The target is a YCII-related domain-containing protein from Acetobacteraceae, possibly a single domain of it. Its site is largely helical, mixing acidic side chains with small nonpolar ones and a few basic residues.

Target sequence: MPQYVVIAWDGTDAGAPARRLAARPAHLDNVAPMVEAGRLKIGGAIVDEAGGMIGSVCILDVASREELDHWLATDPYVTGKVWQKIEVHPMRIAVQARHG

Starting antibody Fv: VH: DVQLQESGPSLVKPSQTLSLTCSVTGDSISGQFWSWIRKFPGNRLEYMGYVHSEELIFYNPSLKSRISITRDTSKNQYYLDLNSVTTEDTATYYCANLSKDYWGQGTLVTVSA VL: DIVLTQSPATLSVTPGNSVSLSCRASQSIFDNLHWYQQKSHESPRLLIKFASTLVSGIPSRFSGSGSGTDFTLSINSVETEDFGMYFCQQSYTRLRTFGGGTKLEIK

The two are predicted to dock like this:
Amino acid sequence: MPQYVVIAWDGTDAGAPARRLAARPAHLDNVAPMVEAGRLKIGGAIVDEAGGMIGSVCILDVASREELDHWLATDPYVTGKVWQKIEVHPMRIAVQARHG
Amino acid sequence: DVQLQESGPSLVKPSQTLSLTCSVTGDSISGQFWSWIRKFPGNRLEYMGYVHSEELIFYNPSLKSRISITRDTSKNQYYLDLNSVTTEDTATYYCANLSKDYWGQGTLVTVSA
Amino acid sequence: DIVLTQSPATLSVTPGNSVSLSCRASQSIFDNLHWYQQKSHESPRLLIKFASTLVSGIPSRFSGSGSGTDFTLSINSVETEDFGMYFCQQSYTRLRTFGGGTKLEIK
Repeated sequence: MPQYVVIAWDGTDAGAPARRLAARPAHLDNVAPMVEAGRLKIGGAIVDEAGGMIGSVCILDVASREELDHWLATDPYVTGKVWQKIEVHPMRIAVQARHG
Repeated sequence: DVQLQESGPSLVKPSQTLSLTCSVTGDSISGQFWSWIRKFPGNRLEYMGYVHSEELIFYNPSLKSRISITRDTSKNQYYLDLNSVTTEDTATYYCANLSKDYWGQGTLVTVSA
Repeated sequence: DIVLTQSPATLSVTPGNSVSLSCRASQSIFDNLHWYQQKSHESPRLLIKFASTLVSGIPSRFSGSGSGTDFTLSINSVETEDFGMYFCQQSYTRLRTFGGGTKLEIK
């Protein structure tokens, strides 16, 4: 099963936090099937030193890169212009804490 | 071992609210997706929705104005409320956790005057 | 809504013969297709997850294949305990949907 890390960065403009806040409920709804399936292994916000959200990291199993690309094309954080820069890298989890 | 048990009335009158409880033993309901699924006469299965947390609830759009799924982590239970029922809501109702393949035994609810 | 179409609706088979059951999705769901068995008066039981992964404890005569829109459940050498209903179910969207089922019955 291919594994990927998605590292996504929010915009740096003054409106970026508001865009994330507005899109977050729909984003959580969109990732829920992958969370339930155990395919979104880790999802979280990247924070600055003050605790403000400035990006996201997702580590996930998918059937193919095509499935991942479809998700990224349709995710509310993409369509709502929350994520301005997205990196996708194939990866392999080597160690993981028991609780996750 | 994990067990799910549906409980509630087996007969409900039209226009009333169908209320069911799923009691879960052997696992905590926190941090997992808990679903309601019903099977109509004629073997058609319908996914009704899930609860995971207050931020992560889903209802089938065909039921959205009538359905509520809630949970009580202190009792390790979750609930189905289906308002304004008609005879078309007659079905066997299952509580389930699909990712773990946990299912209750099912409870037949008949909607009849 | 993603519609799952199962065929045939009924499949009559002599024990010992092999069968294949079809499930077709109305749009690509990649590998997000699962197969359930439900016998009379029982709850559904998961056989195959993610198109082709055999669930622990399920006999190896069961197998699944396919991706995208076309999926197949195969039963090698059907045994008498295999008779019952078979459903496919997709988990690609929050609204899970089920196929209409295939009844496997003795010929």

The prefixes H: and L: mark the antibody's heavy and light chains, each numbered sequentially, and unprefixed residues belong to the target. All structures and outcomes here are computed, not measured. Each mutant is compared with the parent, the best design so far.

## Mutant 1: two phenylalanines

H:Phe33His and L:Phe30Trp are made together. H:Phe33 lies against Ala32, Val35 and Glu36, and L:Phe30 against Glu66, Glu67 and His70. The pair is predicted to be very harmful, and no reliable complex emerges. Histidine's polarity or tryptophan's bulk could be responsible.

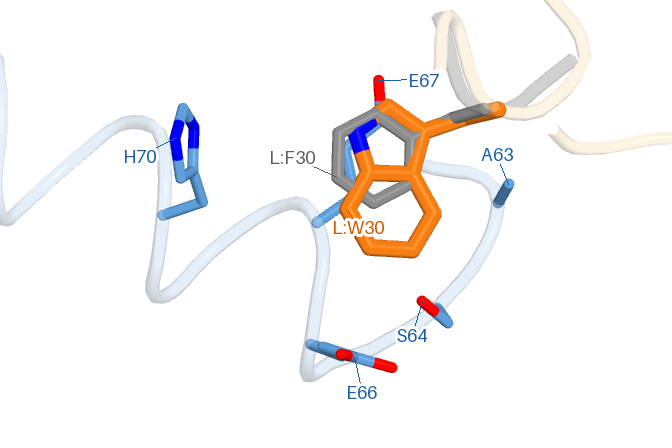
L:Phe30Trp near Glu66, Glu67 and His70, with the old side chain gray, the new one orange and target residues blue. Each close-up shows one of several predicted models, with close polar atoms joined by dashes; the text follows the consensus of the predictions, so the two can differ.

## Mutant 2: light position 32

L:Asn32Asp alters a CDR-L1 amide that hydrogen-bonds to Glu67. The change is predicted to be severely harmful, leaving the binding mode uncertain. It probably turns a hydrogen-bond donor into a charge that Glu67 repels.

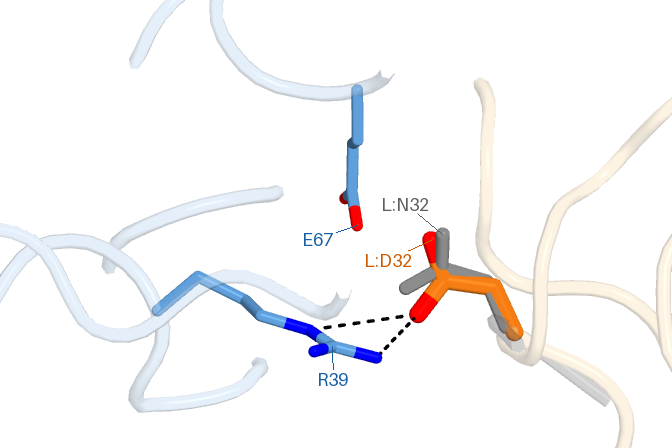
L:Asn32Asp with Arg39 and Glu67.

## Mutant 3: two asparagines

H:Ser53Asn accompanies L:Asp31Asn. The serine has no lasting target contact, while the aspartate pairs with Arg39, touches Ala63 and sits near the like-charged Glu67. Together they are predicted to be very harmful, with no dependable placement on the target. Losing the salt bridge is a plausible cause, though neither mutation is isolated.

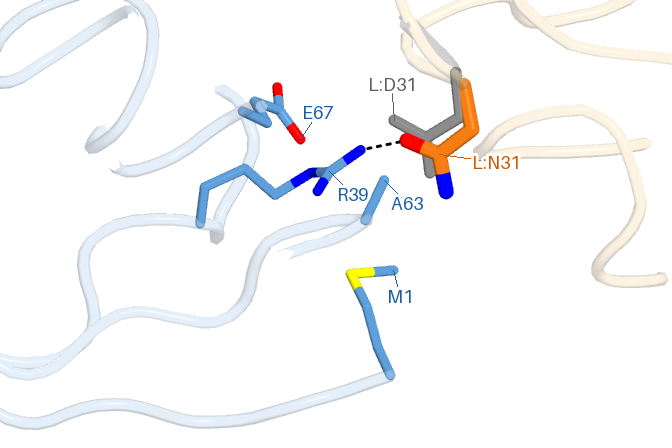
L:Asp31Asn with Arg39, Ala63 and Glu67.

## Mutant 4: heavy position 33

H:Phe33Asp removes the CDR-H1 ring covering Ala32, Val35 and Glu36. This is predicted to be highly harmful, and the complex cannot be modelled confidently. Aspartate likely suits neither the nonpolar patch nor the acid beside it.

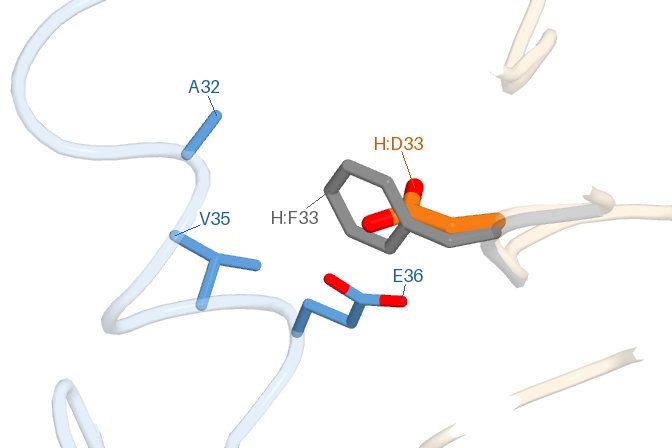
H:Phe33Asp laid onto the parent's pose, with Ala32, Val35 and Glu36.

## Mutant 5: light position 94

L:Arg94Asn shortens a CDR-L3 residue that rests on Asp29 and Pro33 and forms a salt bridge with Asp29. The mutation is predicted to be helpful, and the mutant becomes the parent. Asparagine keeps the Pro33 contact and hydrogen-bonds to the backbone of Asp29. A short, well-placed amide may be worth more than a flexible charge.

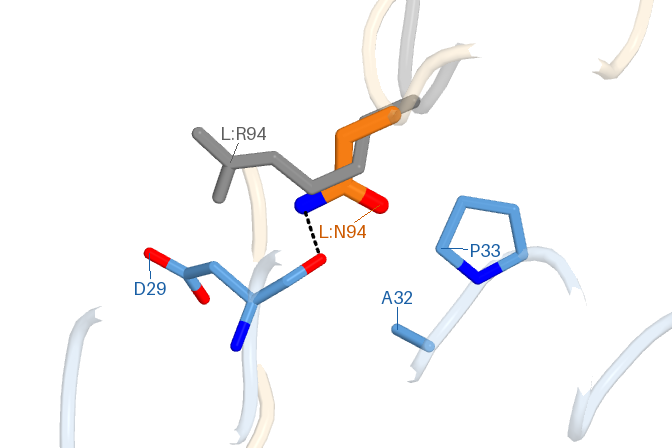
L:Arg94Asn with Asp29, Ala32 and Pro33.

## Mutant 6: light position 92

L:Tyr92Asp replaces a CDR-L3 residue that both stacks against His70 and hydrogen-bonds to it. It is predicted to be harmful. Both contacts disappear, and the new carboxylate lies near Glu67, probably adding repulsion to the loss of packing.

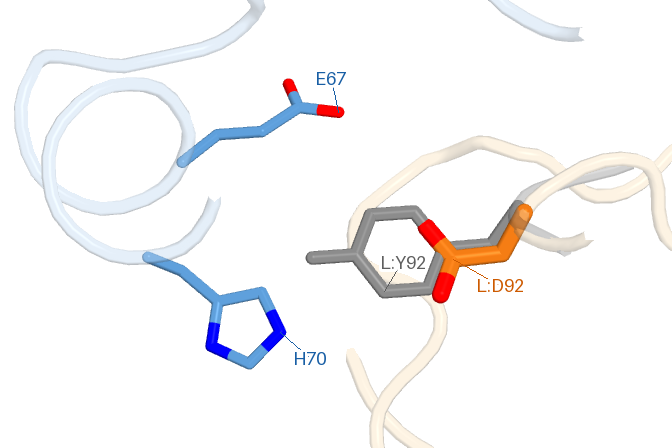
L:Tyr92Asp with Glu67 and His70.

## Mutant 7: heavy position 98

In CDR-H3, H:Leu98Thr changes a residue that only grazes Glu36. The swap is predicted to be harmless but brings no clear gain, so the parent stays. Threonine hydrogen-bonds to Glu36, perhaps just repaying the cost of shedding water.

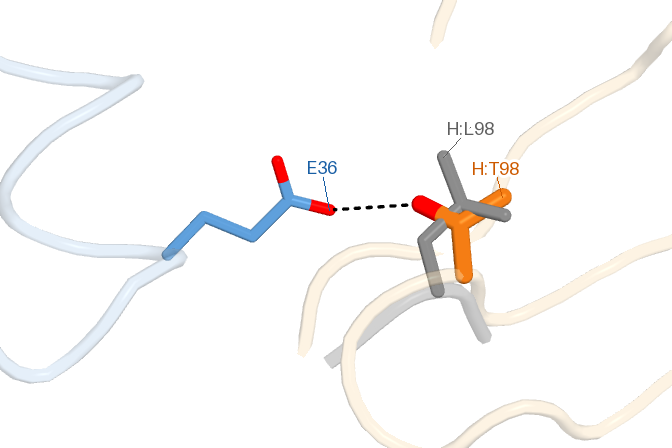
H:Leu98Thr with Glu36.

## Mutant 8: heavy positions 50 and 52

H:Tyr50Asn and H:His52Lys both fall in CDR-H2, where the tyrosine brushes Ala32 and the histidine makes no consistent contact. The combination is predicted to be helpful, and both are carried forward.

H:Asn50 and H:Lys52 only skim Glu36 and Val35, respectively. Elsewhere, H:Phe58 settles against Asp29 and L:Asn94 gains another hydrogen bond to it, while L:Phe50 leaves Ala37. The benefit may come from this repositioning, and neither mutation can be credited alone.

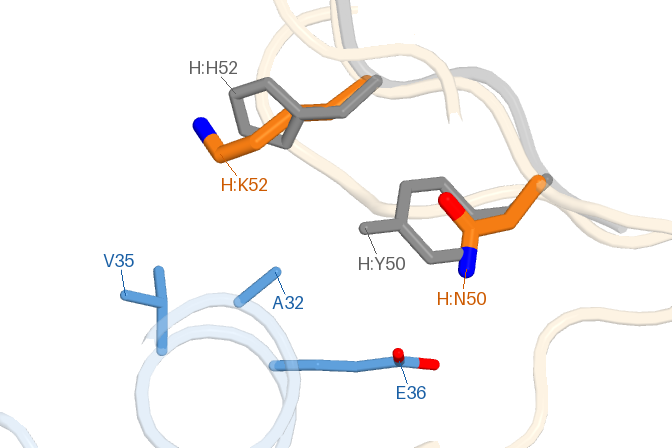
H:Tyr50Asn and H:His52Lys with Ala32, Val35 and Glu36.

## Mutant 9: light position 50

L:Phe50Glu puts an acid in place of the CDR-L2 ring lying against Arg39. The exchange is predicted to be harmful. Glutamate keeps that contact and adds a salt bridge, and H:Glu55 engages Arg24 and Leu28, but H:Phe58 loses Asp29. Arg39, already paired with L:Asp31, may gain more from an aromatic face than from a second acid.

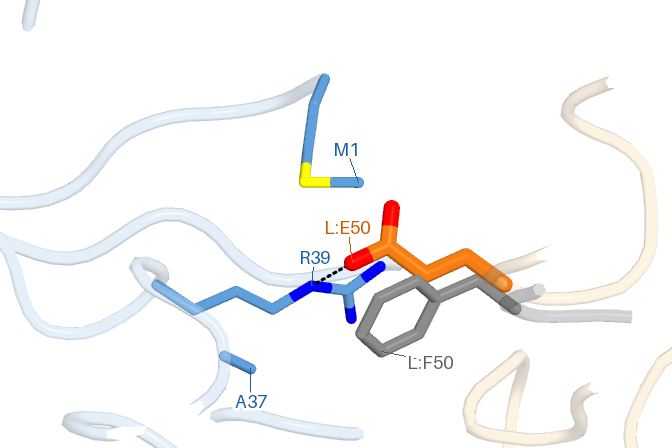
L:Phe50Glu with Ala37 and Arg39.

## Mutant 10: heavy 101 and light 94

H:Asp101Gly changes a residue with no regular target contact, while L:Asn94Arg removes the amide bonded to Asp29 and touching Pro33. This mutant is predicted to be very harmful. Arginine recovers its salt bridge and L:Phe50 regains Ala37, but the amide's hydrogen bonds and the H:Phe58 contact are lost. The direction agrees with mutant 5, although glycine may also loosen CDR-H3.

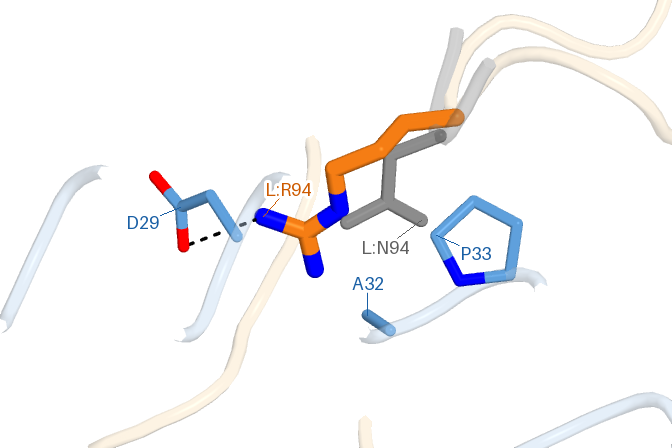
L:Asn94Arg with Asp29, Ala32 and Pro33.

## Mutant 11: heavy 58 and light 93

H:Phe58Leu replaces the ring against Asp29, and L:Thr93Ser trims a residue just reaching Pro33. Jointly they are predicted to be harmful. Serine still grazes Pro33, but leucine makes no stable contact, and L:Asn94 loses Pro33 and one hydrogen bond to Asp29. Renewed contacts from H:Glu55 and L:Phe50 apparently cannot compensate. Either mutation could be the cause.

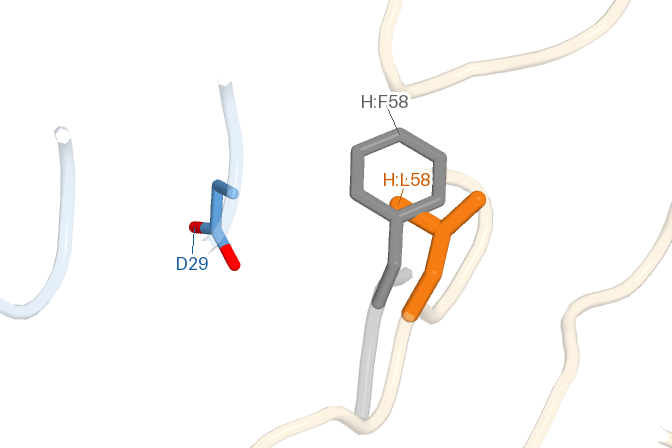
H:Phe58Leu with Asp29.

## Mutant 12: light position 92 again

L:Tyr92Phe deletes the hydroxyl from a residue that touches Glu67 and His70 and hydrogen-bonds to the latter. The change is predicted to be helpful and joins the parent. Phenylalanine retains only the packing on His70. Taken with the aspartate mutant, this suggests that the ring is what matters, though the contacts do not explain the gain itself.

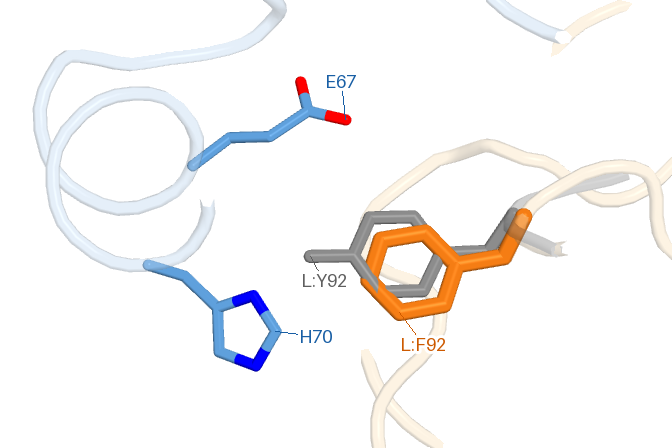
L:Tyr92Phe with Glu67 and His70.

## Mutant 13: light position 31

L:Asp31Tyr removes the acid that pairs with Arg39, touches Ala63 and lies near Glu67. It is predicted to be strongly harmful. Tyrosine keeps only the Ala63 contact. Consistent with mutant 3, the salt bridge appears to outweigh any repulsion from Glu67.

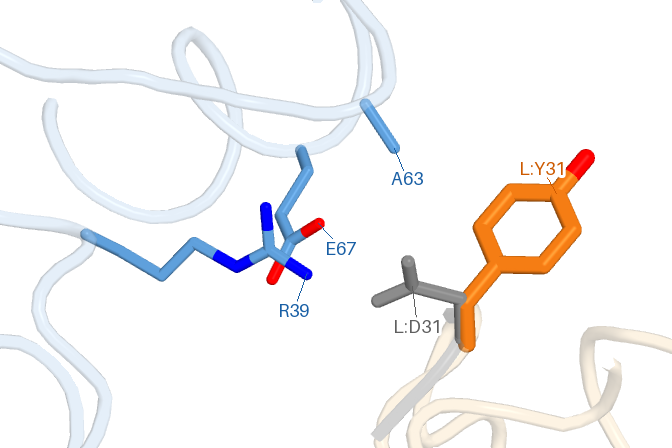
L:Asp31Tyr with Arg39, Ala63 and Glu67.

## Mutant 14: isoleucine at light 94

L:Asn94Ile offers a nonpolar side chain where the amide hydrogen-bonds to Asp29 and meets Pro33. This is predicted to be harmful. Isoleucine rests on both residues and L:Arg96 also reaches Pro33, but packing seemingly cannot replace the hydrogen bonds.

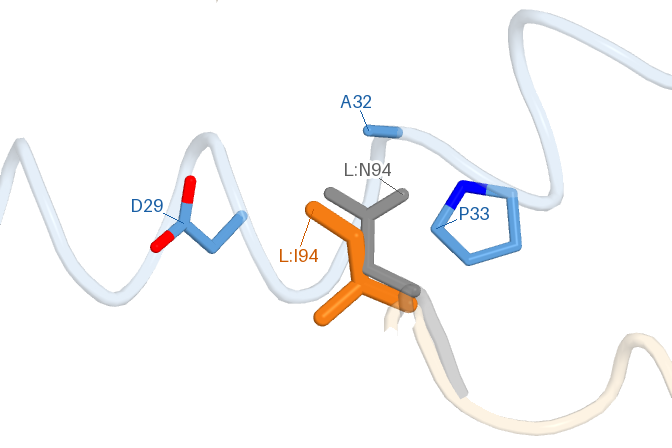
L:Asn94Ile with Asp29, Ala32 and Pro33.

## Mutant 15: tryptophan at light 94

L:Asn94Trp puts a large ring in place of the same amide, beside Asp29 and Pro33. The substitution is predicted to be very harmful, and no trustworthy arrangement is found. The indole is probably too bulky to fit where asparagine does.

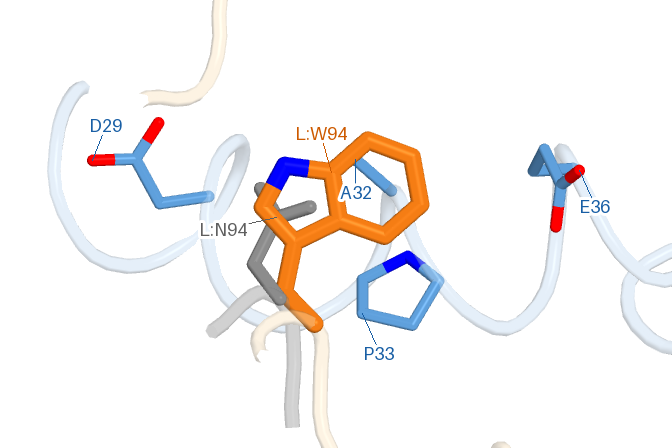
L:Asn94Trp with Asp29, Ala32, Pro33 and Glu36.

## What the target wants

The best design is mutant 12, which carries H:Tyr50Asn, H:His52Lys, L:Tyr92Phe and L:Arg94Asn. It is predicted to be far better than the start, with a confidently modelled interface.

Final sequence: VH: DVQLQESGPSLVKPSQTLSLTCSVTGDSISGQFWSWIRKFPGNRLEYMGNVKSEELIFYNPSLKSRISITRDTSKNQYYLDLNSVTTEDTATYYCANLSKDYWGQGTLVTVSA VL: DIVLTQSPATLSVTPGNSVSLSCRASQSIFDNLHWYQQKSHESPRLLIKFASTLVSGIPSRFSGSGSGTDFTLSINSVETEDFGMYFCQQSFTNLRTFGGGTKLEIK

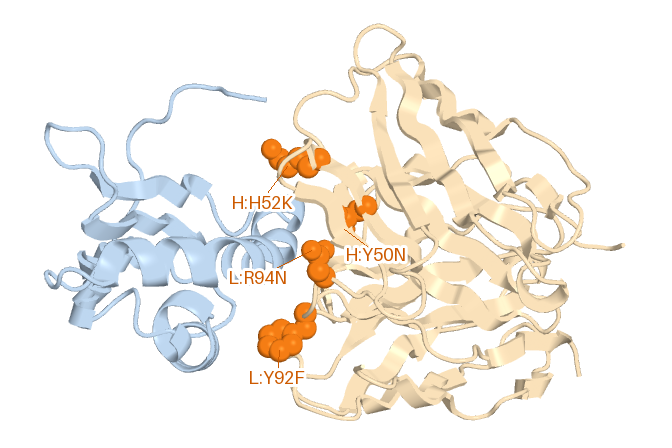
The final complex, with the target pale blue, the binder pale orange and side chains that differ from the start as orange spheres.

The predictions favor aromatic rings at H:33 over Ala32, Val35 and Glu36, at L:50 against Arg39, and at L:92 against His70, where phenylalanine does best. They favor an acid at L:31 to pair with Arg39, and small neutral amides at L:32 for Glu67 and L:94 for Asp29. In CDR-H2, they support H:Asn50 and H:Lys52 as a pair.

L:Phe30 also covers Glu66, Glu67 and His70, though it is never varied alone. H:Leu56 on Leu28, H:Ser99 on Glu36 and the salt bridge from L:Arg96 to Glu36 complete the modelled interface, all untested.

The predictions argue against new acids beside Glu36 or Glu67, against trading interface rings for carboxylates, and against long or nonpolar residues at L:94. An added salt bridge or hydrogen bond does not by itself improve the predicted binding.